Side-chain substitutions in a minibinder against an Impact N-terminal domain-containing protein

The target is an Impact N-terminal domain-containing protein from Stomatobaculum.

Target sequence: MPECRYTLLRSGRAELEEKKSRFLAQSFFVRSEAEVAEILTAVRKEHYDARHVCSAYVLFGNPPLEKSSDDGEPAKTAGLPMLDLLRAASLCNTLVTVTRYFGGIKLGTGGLVRAYTAAAKGALEQAVIAELLPAVRLSLTVDYGLYGKVSRLAEDCAGTVLSLDFLAEVSLCLLFRAEDSARFLAALTELSGGSLTPDSAETLTCVERDGKLTPIQLSAC

Starting binder sequence: MSFEEEFKRFFERFIEDFDDVDEDDFKEVFKMFVKIGEKNGTSPEAAFYFMKKYLEELANLKREQKQ

All structures and changes in binding described here are computed predictions, not measurements.

Round 1 makes N40V and A46R in the binder. Asn40, in helix 2, touches target Arg5, Tyr6 and Ala89, while Ala46, in helix 3, has no lasting contact. The pair probably improves binding and becomes the running best. Val40 keeps a backbone hydrogen bond to target Tyr6 and nestles against Tyr6, Ala89 and Ile129. Arg46 hydrogen-bonds to target Ser90 and the backbone of Met1 and Arg87. Better nonpolar contact and a longer polar reach could each contribute.

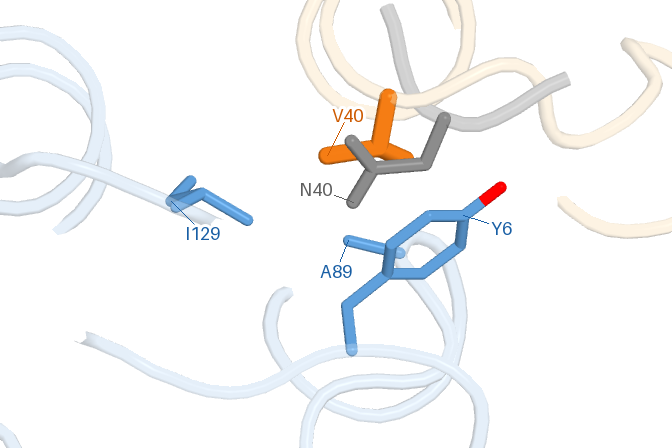
Close-up of N40V with target Tyr6, Ala89 and Ile129, showing the old side chain in gray, the new in orange and target residues in blue. Dashes in these pictures mark polar contacts in a single prediction; the text goes by what most predictions agree on, which may be fewer bonds.

Round 2 tries D20E and F50Y. Binder Asp20, in a loop, has no persistent contact here, and Phe50, in helix 3, rests against target Asp84 and Arg87. According to the prediction, this variant binds no differently from the running best, which stands. Glu20 remains unengaged, and Tyr50 adds a hydrogen bond to the backbone of target Met1. That bond may merely replace one with water.

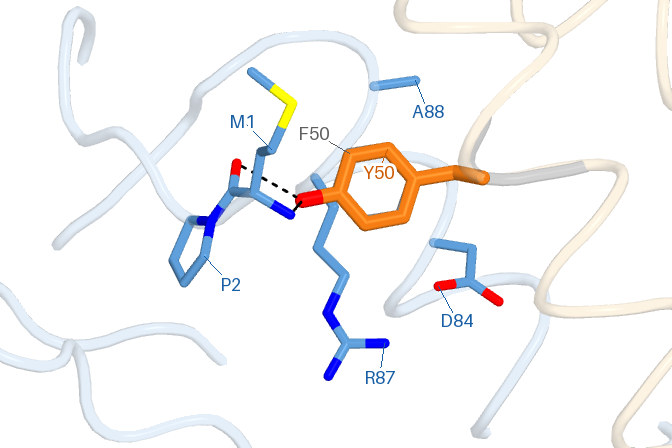
F50Y with target Met1, Asp84 and Arg87.

Round 3 changes helix 2 with V29T and I36L. Binder Val29 touches target Val113 and Arg114, and Ile36 meets target Leu85, Ala89 and Leu124. Taken as a pair, the substitutions appear binding-neutral in the model, and neither is kept. Leu36 preserves the same partners, whereas the more polar Thr29 makes no lasting contact. Both changes may be mild, or they may offset each other.

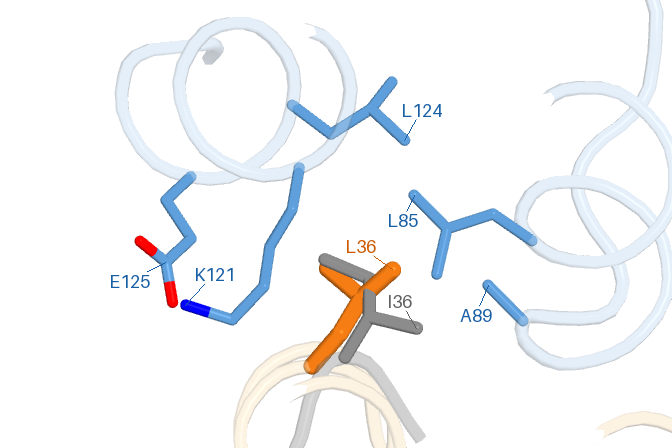
I36L with target Leu85, Ala89 and Leu124.

Round 4 makes V29A and I36V at the same two nonpolar contacts. The pair is predicted to be strongly unfavorable for binding. Ala29 loses its partners, Val36 touches only target Lys121, and binder Asp25 and Phe26 part from target Gly110. The shorter side chains likely leave the interface underfilled.

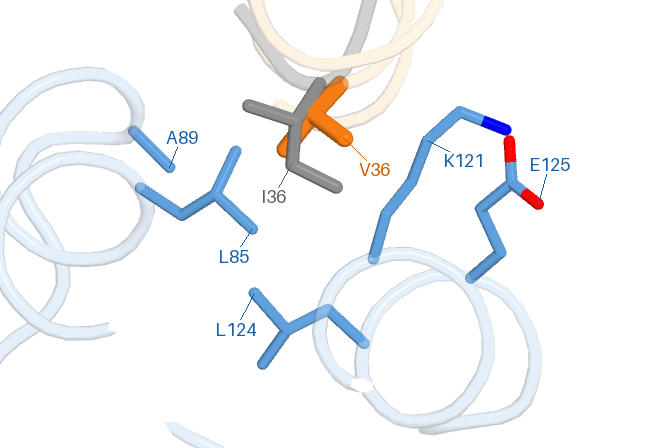
I36V with target Leu85, Ala89, Lys121 and Leu124.

Round 5 introduces V40W and R46F. Binder Val40 sits against target Tyr6, Ala89 and Ile129, and Arg46 bonds to target Met1, Arg87 and Ser90. Swapping these in is expected to leave a far weaker binder. No reliable bound structure emerges, so the cause is uncertain. Tryptophan may be too bulky, and phenylalanine cannot supply arginine's side-chain hydrogen bonds.

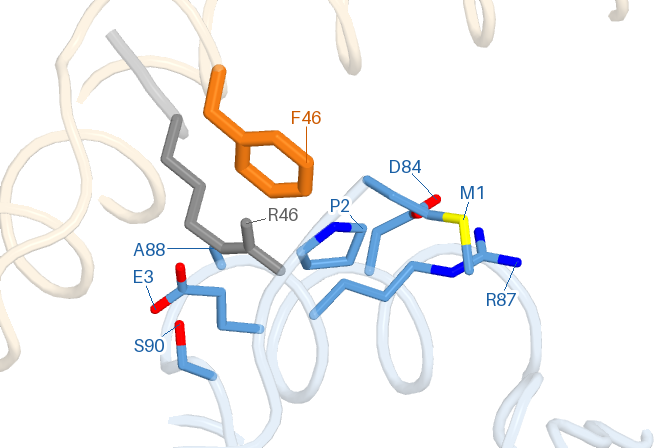
R46F with target Met1, Arg87, Ala88 and Ser90.

Round 6 pairs V29W with L61V. Binder Val29 contacts target Val113 and Arg114, and Leu61, in helix 3, contacts target Ala75 and Lys76. With both in place, the modelled binder falls far short of the running best. Trp29 gains a hydrogen bond to target Thr117, but binder Asp25 and Phe26 leave target Gly110, and Val61 loses target Ala75. The large ring may displace its neighbors.

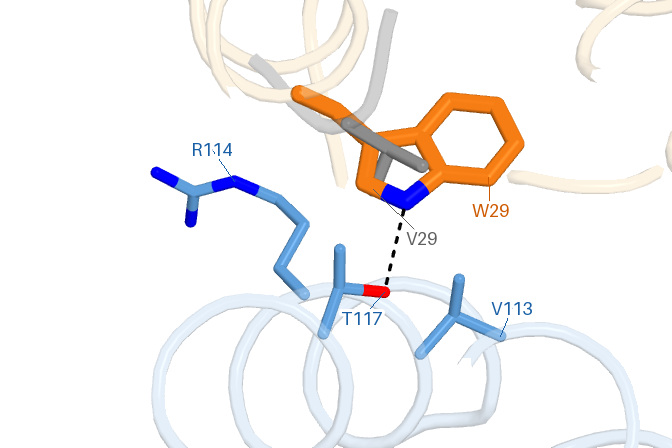
V29W with target Val113, Arg114 and Thr117.

Round 7 tests F33K and A47L. Binder Phe33, in helix 2, covers target Asp84, Leu85, Ala88 and Thr117, while Ala47, in helix 3, only grazes Ala88. The pair probably impairs binding. Lys33 forms a salt bridge with target Asp84 but gives up the other partners, and Leu47 leans on target Ala88. A charge pair seems poor compensation for the ring's broad contact.

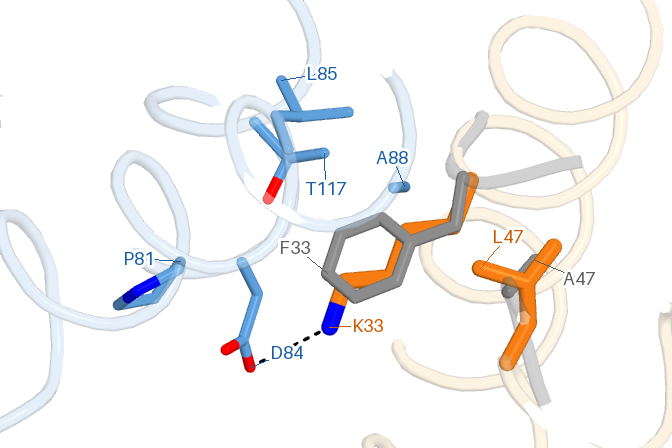
F33K and A47L with target Asp84, Leu85, Ala88 and Thr117.

Round 8 makes E28W and M32D in helix 2. Binder Glu28 touches target Arg114, and Met32 stretches across target Arg114, Thr117, Ala118 and Lys121. According to the prediction, this variant binds worse than the running best. Trp28 still meets target Arg114, while Asp32 pairs with target Lys121 but loses Arg114 and Ala118. Reduced nonpolar coverage may be responsible, or the removal of a negative charge beside the arginine.

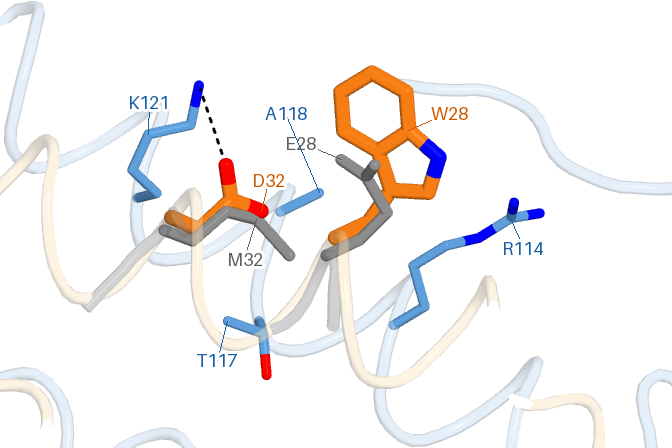
M32D and E28W with target Arg114, Thr117, Ala118 and Lys121.

Round 9 alters helix 3 with Y54Q and E57G. Binder Tyr54 bonds to the backbone of target Lys76 and touches Leu80, Pro81 and Val113. Glu57 forms a salt bridge with target Lys76 and touches Leu80. Taken together, the changes appear binding-neutral in the model and are not kept. Gln54 retains target Pro81 and hydrogen-bonds to Asp84, while Gly57 hardly reaches the target. The contacts do not readily explain why so much loss is tolerated.

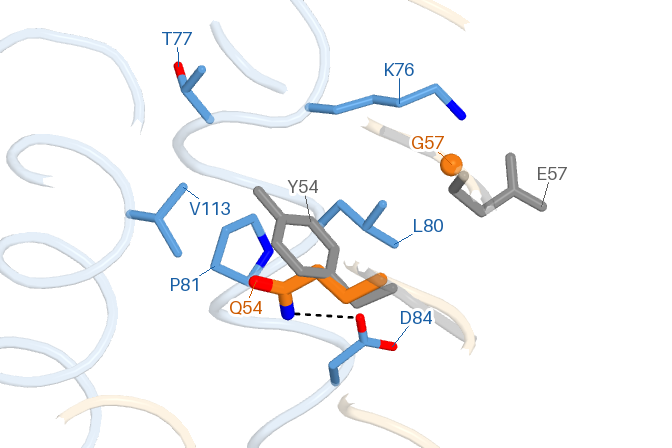
Y54Q and E57G with target Lys76, Leu80, Pro81 and Asp84.

Round 10 combines D25V and I36K. Binder Asp25, in helix 2, touches target Gly110, bonds to the backbone of Gly111 and forms a salt bridge with Arg114. Ile36 occupies the patch around target Leu85. The combination is predicted to be highly unfavorable for binding. The model cannot place the binder with confidence. Losing the acid, or putting a charge among leucines, could each be costly.

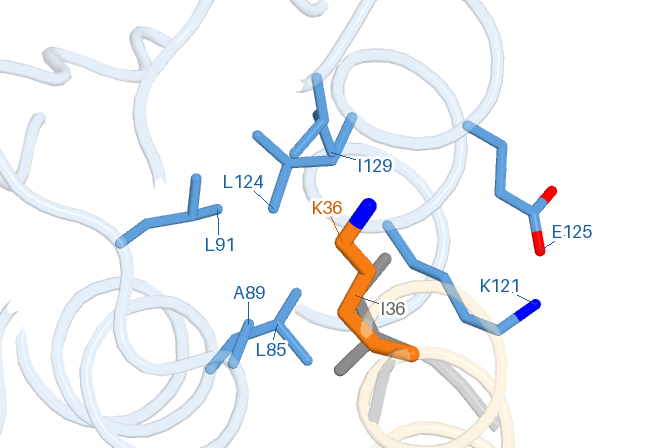
I36K with target Leu85, Ala89 and Leu124.

Round 11 pairs I36L with K62L. Binder Ile36 meets target Leu85, Ala89 and Leu124, and Lys62, in helix 3, just brushes target Thr109. Swapping these in is expected to give a stronger binder, and the variant becomes the running best. Leu36 keeps the same partners, and Leu62 has no lasting contact. Elsewhere, binder Val29 gains target Thr117, and binder Arg46 and Phe50 add contacts with target Ala88. A subtle reseating may help, but I36L gave no predicted gain alongside V29T, so neither substitution can take sole credit.

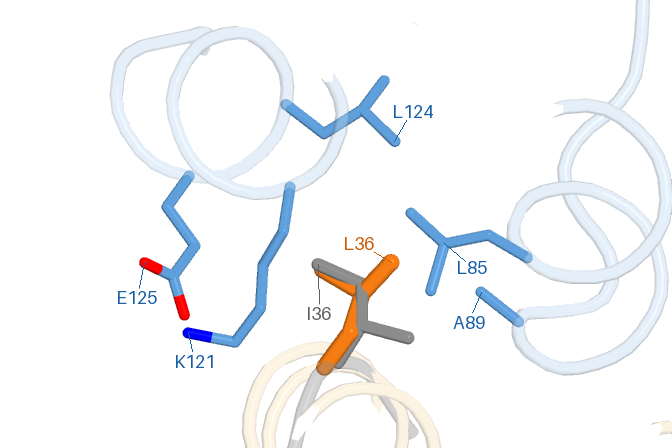
I36L with target Leu85, Ala89 and Leu124.

Round 12 tries V29F and V40A. Binder Val29 now touches target Val113, Arg114 and Thr117, and Val40 touches target Tyr6, Ala89 and Ile129. With both in place, the binder is predicted to underperform the running best by a wide margin. Phe29 loses target Arg114, and Ala40 loses Ile129. Binder Asp25 and Phe26 again leave target Gly110, as with Ala29 and Trp29, suggesting that size at position 29 governs how this end of the helix sits.

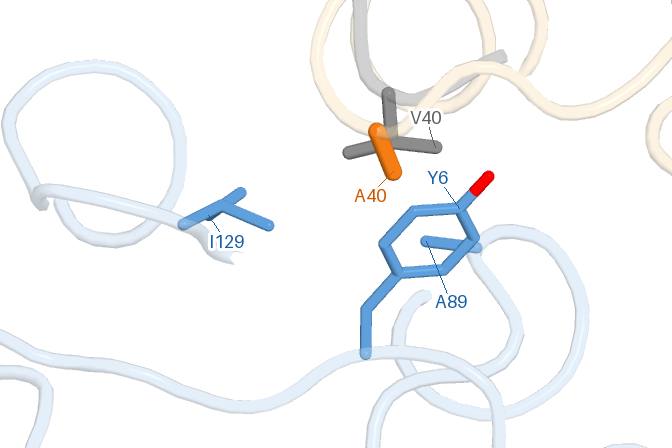
V40A with target Tyr6, Ala89 and Ile129.

Round 13 combines V40A with T42W. Binder Val40 reaches target Tyr6, Ala89 and Ile129, while Thr42, in the following loop, bonds to the backbone of target Ala88 and touches Ala89. The pair probably impairs binding severely. Ala40 again misses target Ile129, and Trp42 trades threonine's contacts for target Arg5 and Ser90. Alanine may be too short here, although it is never tested alone.

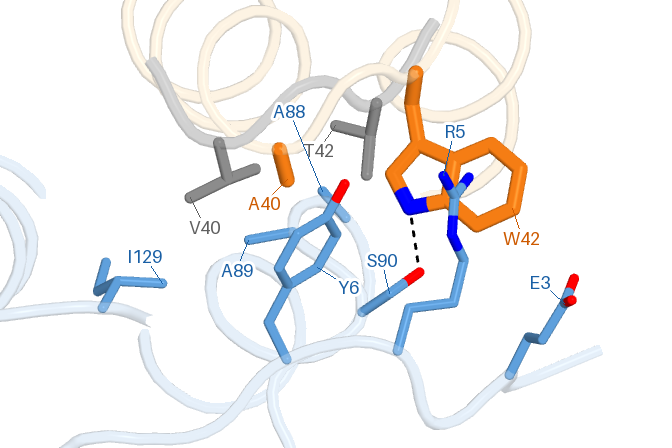
T42W and V40A with target Arg5, Ala88, Ala89, Ser90 and Ile129.

Round 14 makes F50A and E57G. Binder Phe50 lies against target Arg87 and Ala88, and Glu57 engages target Lys76 and Leu80. According to the prediction, this variant binds worse than the running best. Ala50 touches target Asp84 and Ala88 but loses Arg87, and Gly57 gives up the salt bridge. Because E57G was tolerated alongside Y54Q, the missing ring is the likelier cause.

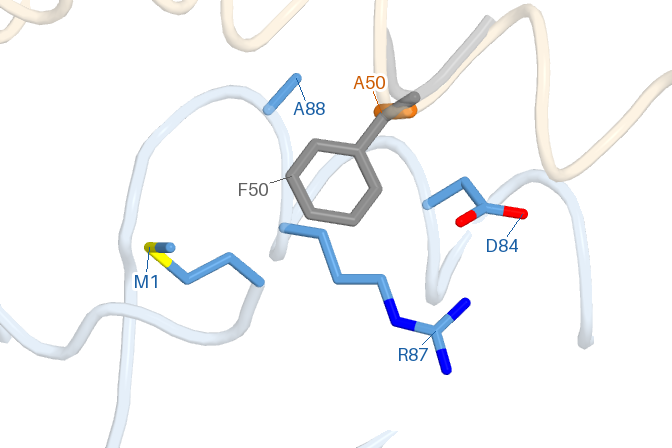
F50A with target Asp84, Arg87 and Ala88.

Round 15 introduces D25R and M32Y. Binder Asp25 engages target Gly110, Gly111 and Arg114, and Met32 spans target Thr117, Ala118 and Lys121. Taken together, the changes appear to disfavor binding strongly in the model. Neither new residue holds a contact. Arg25 may be repelled by target Arg114, and a rigid tyrosine may fit less well than flexible methionine.

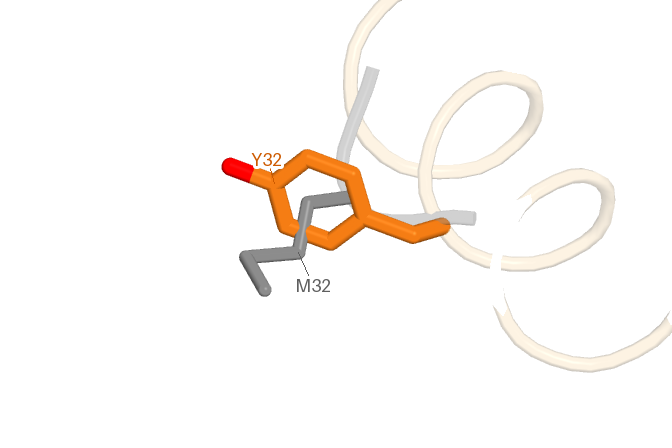
M32Y, with the earlier binder superimposed on the new pose.

Round 16 changes helix 3 with R46Y and L58D. Binder Arg46 bonds to target Met1, Arg87, Ala88 and Ser90, and Leu58 touches target Thr109. The pair is predicted to be very unfavorable for binding. Tyr46 touches only target Ala88, and Asp58 takes over the salt bridge to target Lys76 from binder Glu57. The hydrogen-bond network is thus likely lost for no net gain in charge pairing.

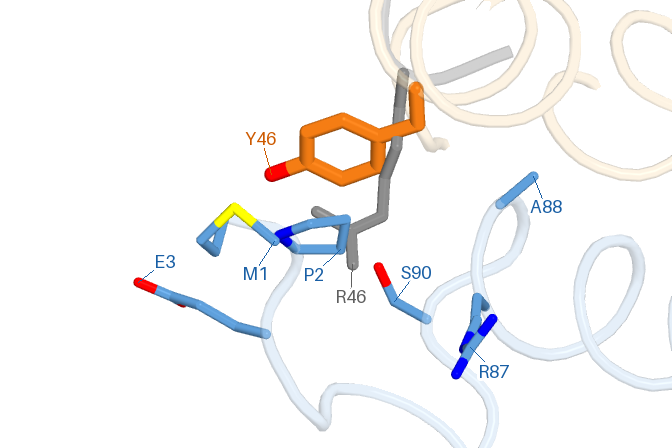
R46Y with target Met1, Arg87, Ala88 and Ser90.

Round 17 tests D25Q and G41Y. Binder Asp25 holds target Gly110, Gly111 and Arg114, while Gly41, in a loop, skims target Arg5 and Tyr6. Swapping these in is expected to leave a much weaker binder. Gln25 touches target Gly110 and Arg114 without the hydrogen bond or salt bridge, and Tyr41 finds no partner. Binder Val40 also loses its bond to target Tyr6, so a distorted loop may add to the cost of the missing charge.

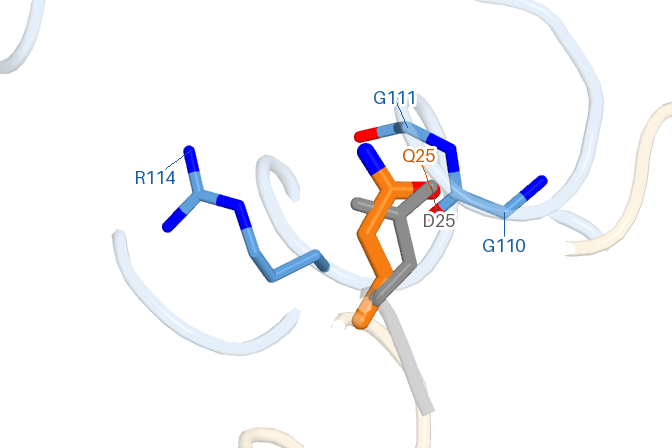
D25Q with target Gly110, Gly111 and Arg114.

The best design overall comes from round 11 and carries I36L, N40V, A46R and K62L. It has a confidently modelled interface and is predicted to bind better than the starting design.

Final binder sequence: MSFEEEFKRFFERFIEDFDDVDEDDFKEVFKMFVKLGEKVGTSPERAFYFMKKYLEELANLLREQKQ

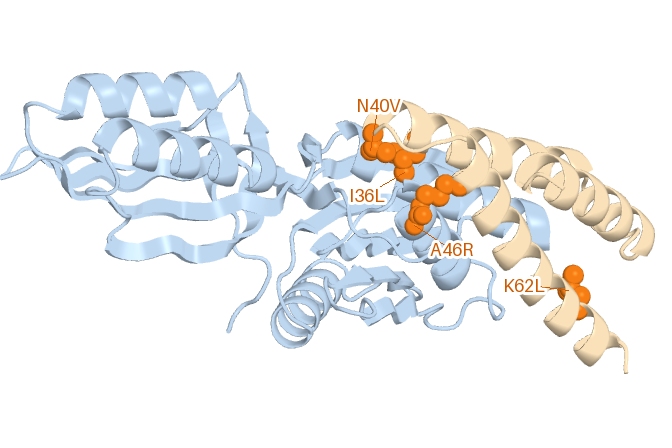
The final complex, with the target in pale blue, the binder in pale orange and side chains that differ from the start as orange spheres.

The predictions favor a well-fitted nonpolar face on binder helix 2, though paired substitutions leave each position's share uncertain. That face has valine at 29 against target Val113, methionine at 32 along Thr117 to Lys121, phenylalanine at 33 and leucine or isoleucine at 36 over Leu85, and valine at 40 between Tyr6 and Ile129. Around it, they favor aspartate at binder position 25 facing target Arg114, glycine and threonine at 41 and 42, arginine at 46 reaching Ser90 and nearby target backbone, and an aromatic ring at 50 beside target Arg87. Binder positions 20, 54 and 57 seem more forgiving.

The changes to avoid, by these predictions, are removing the acid at 25, placing charges at 32, 33, 36 or 58, shrinking 29, 36, 40 or 50, and introducing rings at 29, 32, 40 to 42 or 46. On this target, a new salt bridge does not appear to repay the loss of well-fitted nonpolar contact.